# Designing a minibinder for an AlpA family regulator

The target is an AlpA family transcriptional regulator from Promicromonosporaceae, and the binder is a helical protein of 73 residues. Every structure and binding effect described here is computed rather than measured.

Target sequence, possibly one domain of the protein: MESQYKPDQSRFMTLTDVCKTLDVSSAIVYGLLRSGELPGIQVGPKKVWRIERSRFEEYIAAQYAQVRERIQRGEVE

Starting binder: SIFEDLLSKIREVNLSERLRRNLIERLERAERVTDRAEVFNRLASIIEDMGKEGGEEALEEGFPLLFSAFESQ

Folding the sequences together gives this model.
């Protein structure tokens, strides 16, 4: 017995995990994955989506930067 | 049509009969809607609810069909 600690199952998020984290619909997240704006991989014969948590964090950082630039250009509110 | 394709998936995915009946009724109502954005939203909601019992595989049965049907080719 190496350890009771299980590896962090969250290295990869499911599509549902992303939905819950961002509090958005699965259609929105699927669209992000399909377009490549949120990088993911498809796994298995049913091609289910998995999103590496590091890629998700990069996506979040990019969204902060994009919104900041839109505010500086006066393109929000 | 996207409606026939989704109906086929609703019948194939392992769902409770109550949910299956609910989704089919919603699909039939969505077919009468003329606003494309509203149709998209309704079909997306149906697929999302398929996933509540059918899991991620159910989402992968539906979303490719939906996005293909609503994308410009």
């Amino acid at each position: 017995m190496e350890s009771q600690y299980k590896p962090d199952q969250s290295r990869f998020m499911t599509l549902t995990d992303v939905c819950k984290t961002l509090d958005v619909s699965s259609a929105i997240v699927y669209g992000l994955l399909r377009s490549g704006e949120l990088p993911g991989i498809q796994v298995g014969p049913k091609k289910v989506w998995r999103i590496e948590r590091s890629r998700f964090e990069e996506y979040i950082a990019a969204q902060y930067a994009q919104v900041r630039e839109r505010i500086q250009r006066g393109e929000v509110e | 049509s996207i409606f026939e394709d989704l109906l086929s998936k609703i019948r194939e995915v392992n769902l409770s009969e109550r949910l299956r009946r609910n989704l089919i009724e919603r699909l039939e109502r969505a077919e009468r809607v003329t606003d494309r954005a509203e149709v998209f939203n309704r079909l997306a909601s149906i697929i999302e609810d398929m996933g509540k019992e059918g899991g991620e595989e159910a989402l992968e049965e539906g979303f490719p069909l939906l996005f293909s049907a609503f994308e410009s080719q």

The target's site includes a helix carrying S26, A27, Y30, G31 and R34, a loop and strand spanning K46 to R50, and nearby T14. The starting binder meets it mainly through helix 4, laying F63 and F67 against the target helix and turning glutamates toward basic side chains.

## Candidate 1: E60D

With E60D in helix 4, the design is much less likely to bind, by the model. Binder E60 rests against target K47 and V48 and hydrogen-bonds to W49, whereas the variant cannot be placed reliably. Aspartate keeps the charge but holds it closer to the backbone, perhaps where it finds no partner. The starting design is retained.

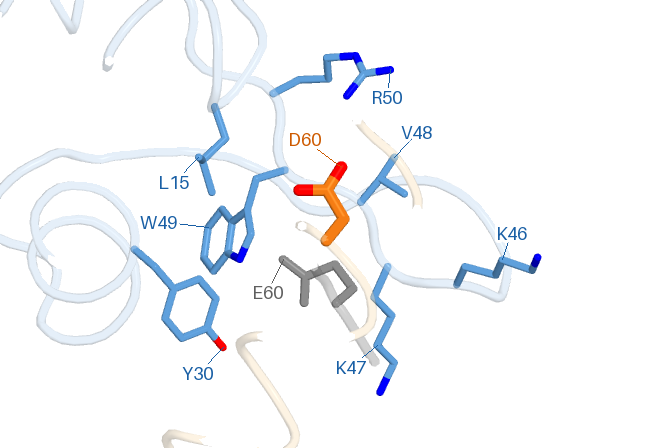
Binder E60D, with the old side chain gray, the new one orange, and target residues including K47, V48 and W49 blue. The close-ups each come from a single predicted structure, whose polar contacts are dashed; some don't hold up in repeat predictions, and the text doesn't count them.

## Candidate 2: E56L, F63Y and F67Y

The model rates E56L, F63Y and F67Y together as far less likely to bind than the start, and the binding geometry becomes uncertain. Leucine cannot reproduce binder E56's hydrogen bond to target T14 or its salt bridge to R50. The tyrosines add hydroxyls where the rings meet the target helix around Y30. Any of these helix 4 mutations could be responsible, and none is kept.

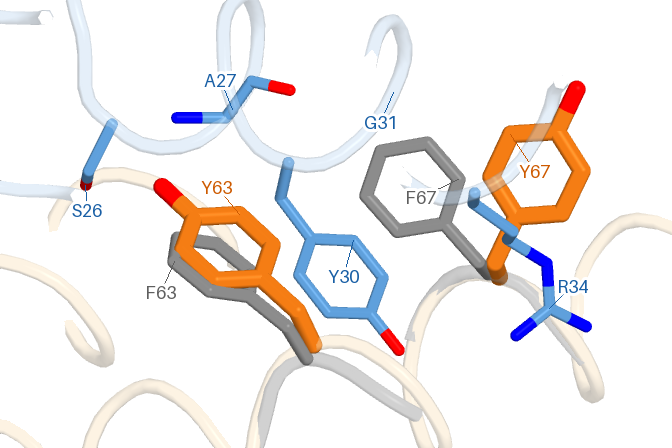
Binder F63Y and F67Y, laid onto the earlier design's pose beside target S26, A27, Y30, G31 and R34.

## Candidate 3: E71Q

E71Q, near the end of helix 4, makes predicted binding less likely and is dropped. A salt bridge with target R34 becomes a hydrogen bond, suggesting that this arginine prefers a charged partner. Binder E56 also trades target R50 for T16, so the effect may not be purely local.

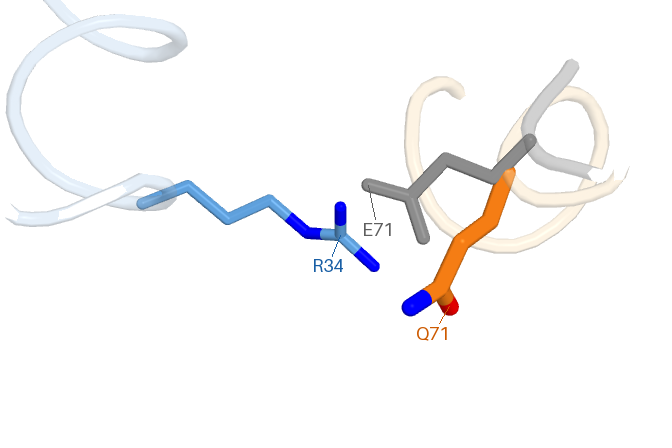
Binder E71Q next to target R34.

## Candidate 4: K9V

K9V in helix 1 is more likely to bind, by the model, and becomes the best design so far. Neither residue keeps contact with the target. Binder E60 gains a hydrogen bond to target Q42, but the contacts offer no direct explanation for the benefit of valine.

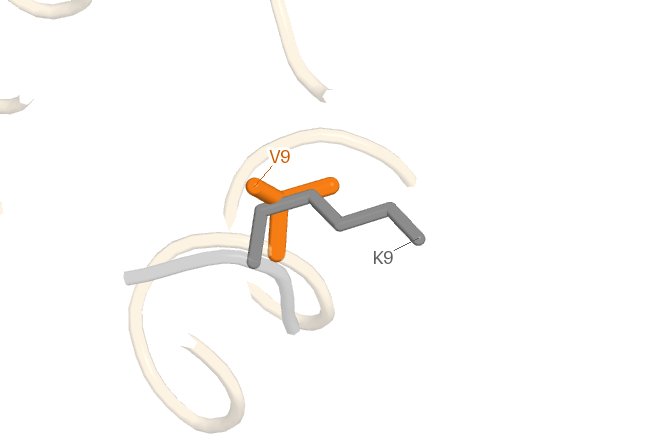
Binder K9V, with no target residue near enough to draw.

## Candidate 5: E48D

E48D in helix 3 lowers the modelled likelihood of binding relative to the K9V design. Binder E48 only grazes target S25 and S26, while aspartate hydrogen-bonds to S26. Meanwhile, binder E56 stops packing against target T14, and binder E60 loses target Q42. The shorter side chain may make its bond at the expense of the wider fit, and glutamate stays.

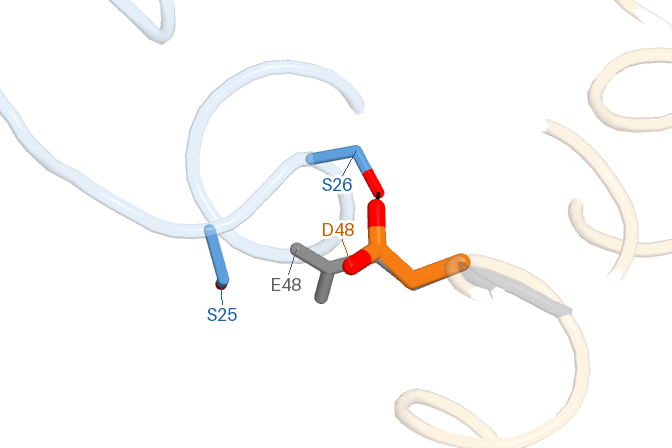
Binder E48D beside target S25 and S26.

## Candidate 6: E48Q

E48Q is much less likely to bind than the best design so far, according to the model. Glutamine makes closer contact than glutamate, resting on target S25 and hydrogen-bonding to the backbone and side chain of S26, but binder E56 loses target V48 and R50. Target S26 begins a helix, where exposed backbone NH groups often favor a negative charge, which may explain the preference for glutamate. The mutation is discarded.

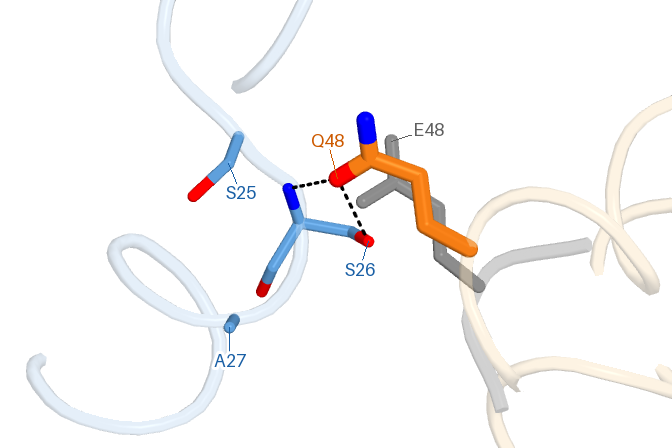
Binder E48Q facing target S25, S26 and A27.

## Candidate 7: P64R

By the model, P64R makes binding more likely, and it is carried forward with K9V. Proline sits against target Y30, whereas arginine only brushes Y30 and R34. Elsewhere, binder E48 settles onto target S26 and bonds to its backbone, while binder E60 trades packing on target K47 for L15. Since proline interrupts helical hydrogen bonding, the gain may come from a more regular helix 4.

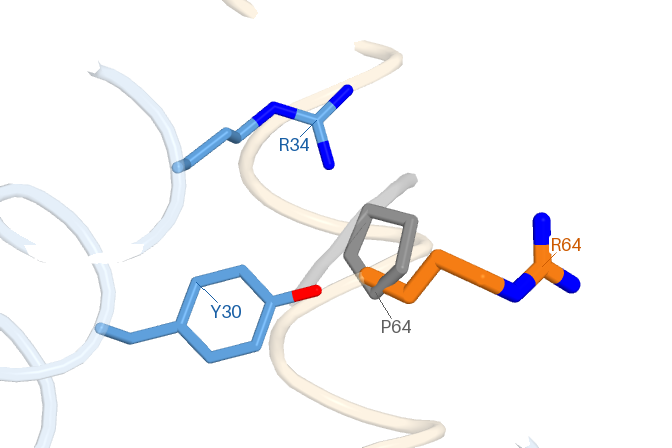
Binder P64R near target Y30 and R34.

## Candidate 8: A44Q

Adding A44Q in helix 3 leaves the design far less likely to bind in the model. Alanine scarcely reaches target A27, and glutamine presses against it. However, binder E48 loses its hold on target S26, and binder E56 exchanges target R50 for T16. The larger residue may act as a wedge, and it is not kept.

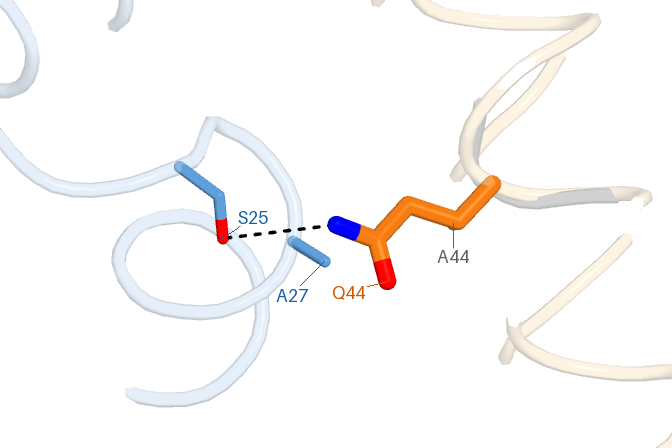
Binder A44Q beside target S25 and A27.

## Candidate 9: A44M

For A44M, the predicted chance of binding falls sharply, so alanine remains. Methionine also turns the light touch on target A27 into packing, with the same changes at binder E48 and E56. When polar and nonpolar replacements behave alike, size is the likelier cause.

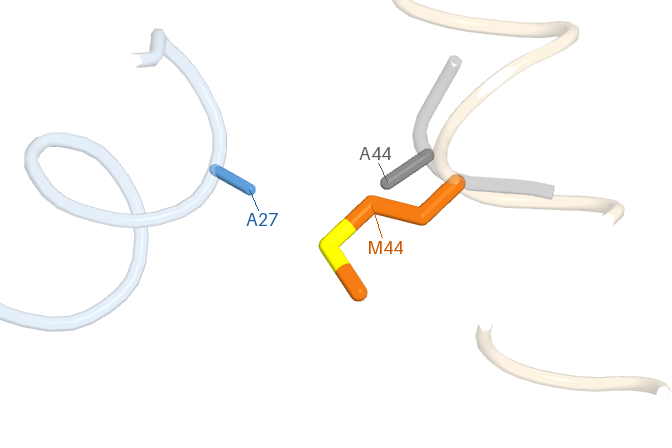
Binder A44M next to target A27.

## Candidate 10: F3Y, E60S and S68D

Combining F3Y, E60S and S68D gives a design that the model finds more likely to bind, and all three enter the best design so far. Binder position 3, in helix 1, has no lasting target contact before or after. Binder E60 lies against target L15, V48 and W49, while serine keeps V48 and hydrogen-bonds to the loop backbone at K46 and K47. At binder position 68, a hydrogen bond to target R34 becomes a salt bridge. Both helix 4 changes plausibly help, but their contributions cannot be separated.

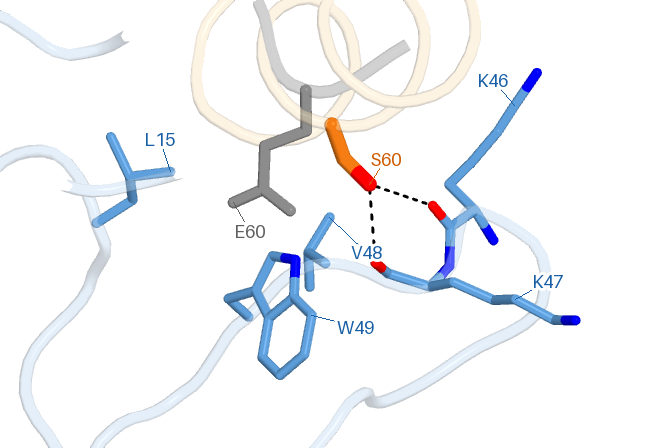
Binder E60S among target L15, K46, K47, V48 and W49.

## Candidate 11: E48L

Binding becomes much less likely with E48L, by the model, and the mutation is rejected. Binder E48 now hydrogen-bonds to both the backbone and side chain of target S26. Leucine's side chain can do neither, which may be why the variant has no dependable placement.

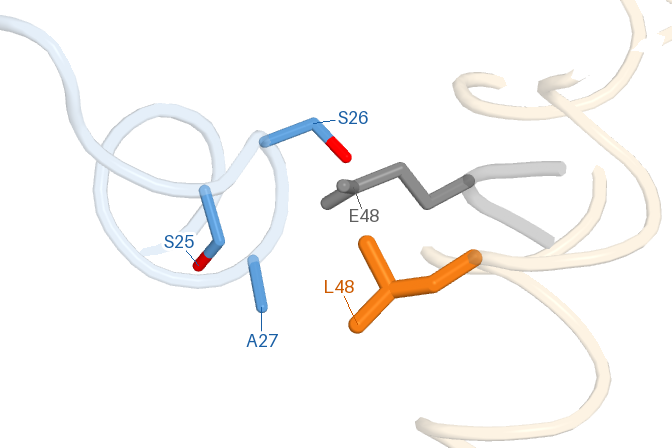
Binder E48L with target S25, S26 and A27.

## Candidate 12: E56L, S60K and E61D

Together, E56L, S60K and E61D make predicted binding far less likely and are set aside. In the best design so far, binder E56 hydrogen-bonds to target L15 and T16, binder S60 to the target loop, and binder E61 pairs with target K46. The variant yields no trustworthy complex. Lost hydrogen bonds, a lysine beside target lysines, or a shortened acid could each contribute.

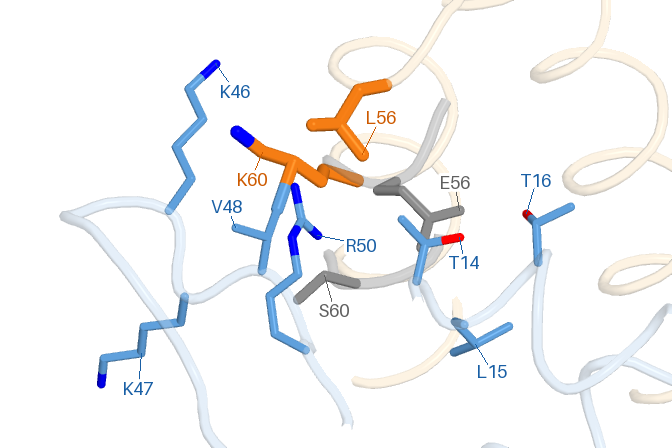
Binder E56L and S60K with target residues including T14, L15, T16, K46 and K47.

## Candidate 13: R64E

The model judges R64E less likely to bind, so arginine stays. Where arginine makes only glancing contact, glutamate packs against target Y30, hydrogen-bonds to Y30 and Q42, and forms a salt bridge with R34. Yet binder E48 loses its hydrogen bonds to target S26. That loss, or repulsion from binder E61 and D68, may outweigh the new contacts.

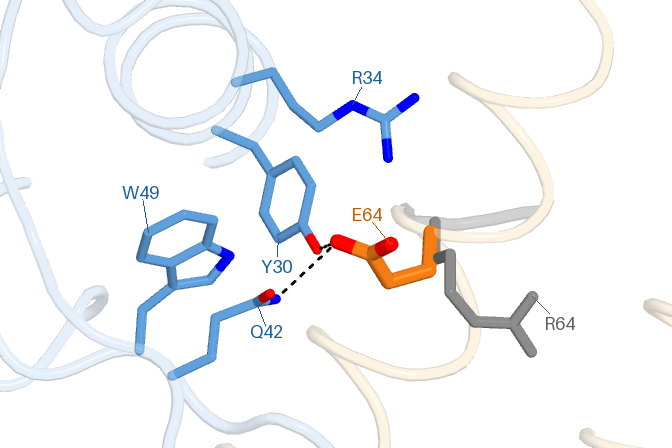
Binder E64 replacing R64 near target Y30, R34, Q42 and W49.

## Candidate 14: E48S, R64D and D68A

The set E48S, R64D and D68A is less likely to bind, by the model, and is not adopted. Binder D64 gains a hydrogen bond to target Y30 and a salt bridge to R34. In exchange, the bonds from binder position 48 to target S26, and from binder position 68 to target R34, fade to faint contacts. The trade seems unfavorable, though no single mutation can be blamed.

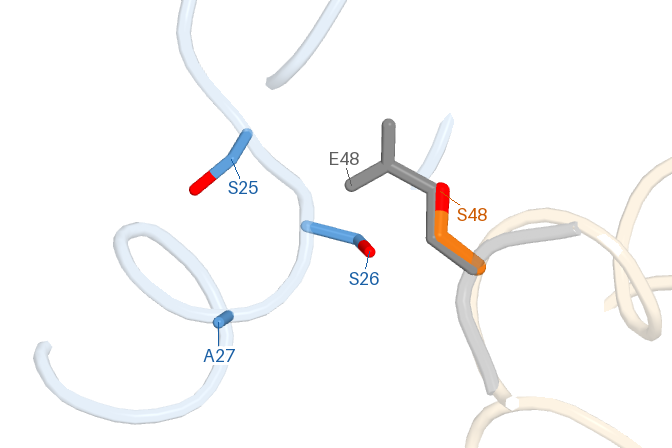
Binder E48S opposite target S25, S26 and A27.

## Candidate 15: S8E

S8E leaves the modelled likelihood of binding about the same. Neither side chain at this helix 1 position steadily engages the target, which probably explains the tolerance. Serine is retained.

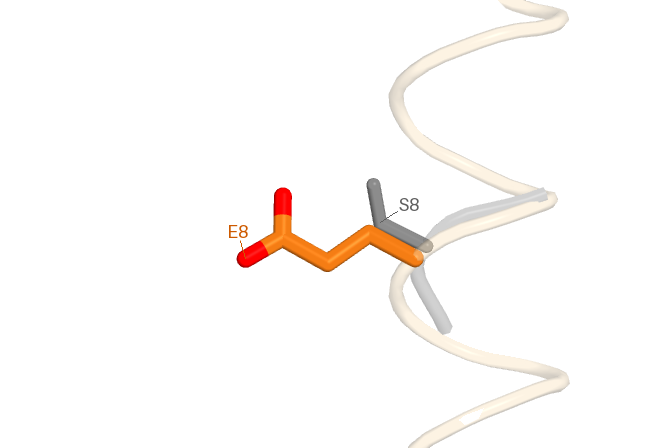
Binder S8E, with no target residue close enough to show.

## Candidate 16: E57D

In the model, E57D in helix 4 is about as likely to bind as the best design so far, which stays unchanged. Glutamate touches target K46 and V48, while aspartate reaches only K46, suggesting that its contact with V48 adds little.

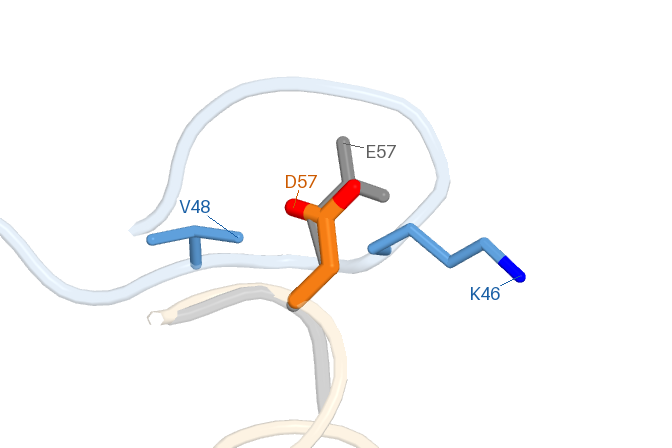
Binder E57D alongside target K46 and V48.

## Candidate 17: F63Q

F63Q makes the design much less likely to bind, by the model, and is left out. Phenylalanine covers target S26, A27 and Y30. Glutamine still touches A27 and Y30 and hydrogen-bonds to S26, but binder E48 and E56 lose some of their contacts. A flexible amide is probably a poor substitute for a broad nonpolar ring on this surface.

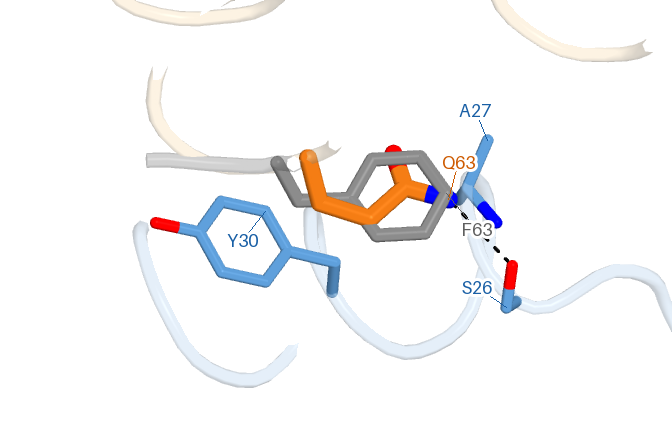
Binder F63Q against target S26, A27 and Y30.

## The final design and what the target wants

The best design overall is candidate 10, carrying F3Y, K9V, E60S, P64R and S68D. The model finds it far more likely to bind than the start and is confident in its interface.

Final sequence: SIYEDLLSVIREVNLSERLRRNLIERLERAERVTDRAEVFNRLASIIEDMGKEGGEEALSEGFRLLFDAFESQ

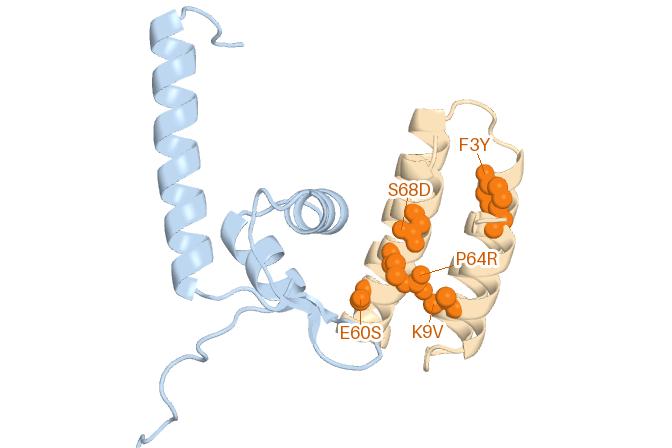
The final complex, with the target pale blue, the binder pale orange, and side chains that differ from the start as orange spheres.

The predictions favor an aromatic center surrounded by well-placed polar groups. Binder F63 and F67 cover the target helix around Y30, although only F63 is tested alone. Binder position 48 is best served by glutamate facing target S26, and binder E56 hydrogen-bonds to target L15 and T16. Acids at binder positions 68 and 71 meet target R34, while binder E61 meets target K46. Serine at binder position 60 appears to suit the target loop, though its support, like that for D68, comes from a combined mutation.

Elsewhere on the binder, the predictions favor a small alanine at 44, arginine over proline or glutamate at 64, and valine over lysine at 9, away from the interface. They argue against bulk at 44, aspartate at 60, a polar amide at 63, and removing the charge at 48 or 71. A new local contact is a poor guide by itself, since several mutations gain one while loosening the rest of the modelled interface.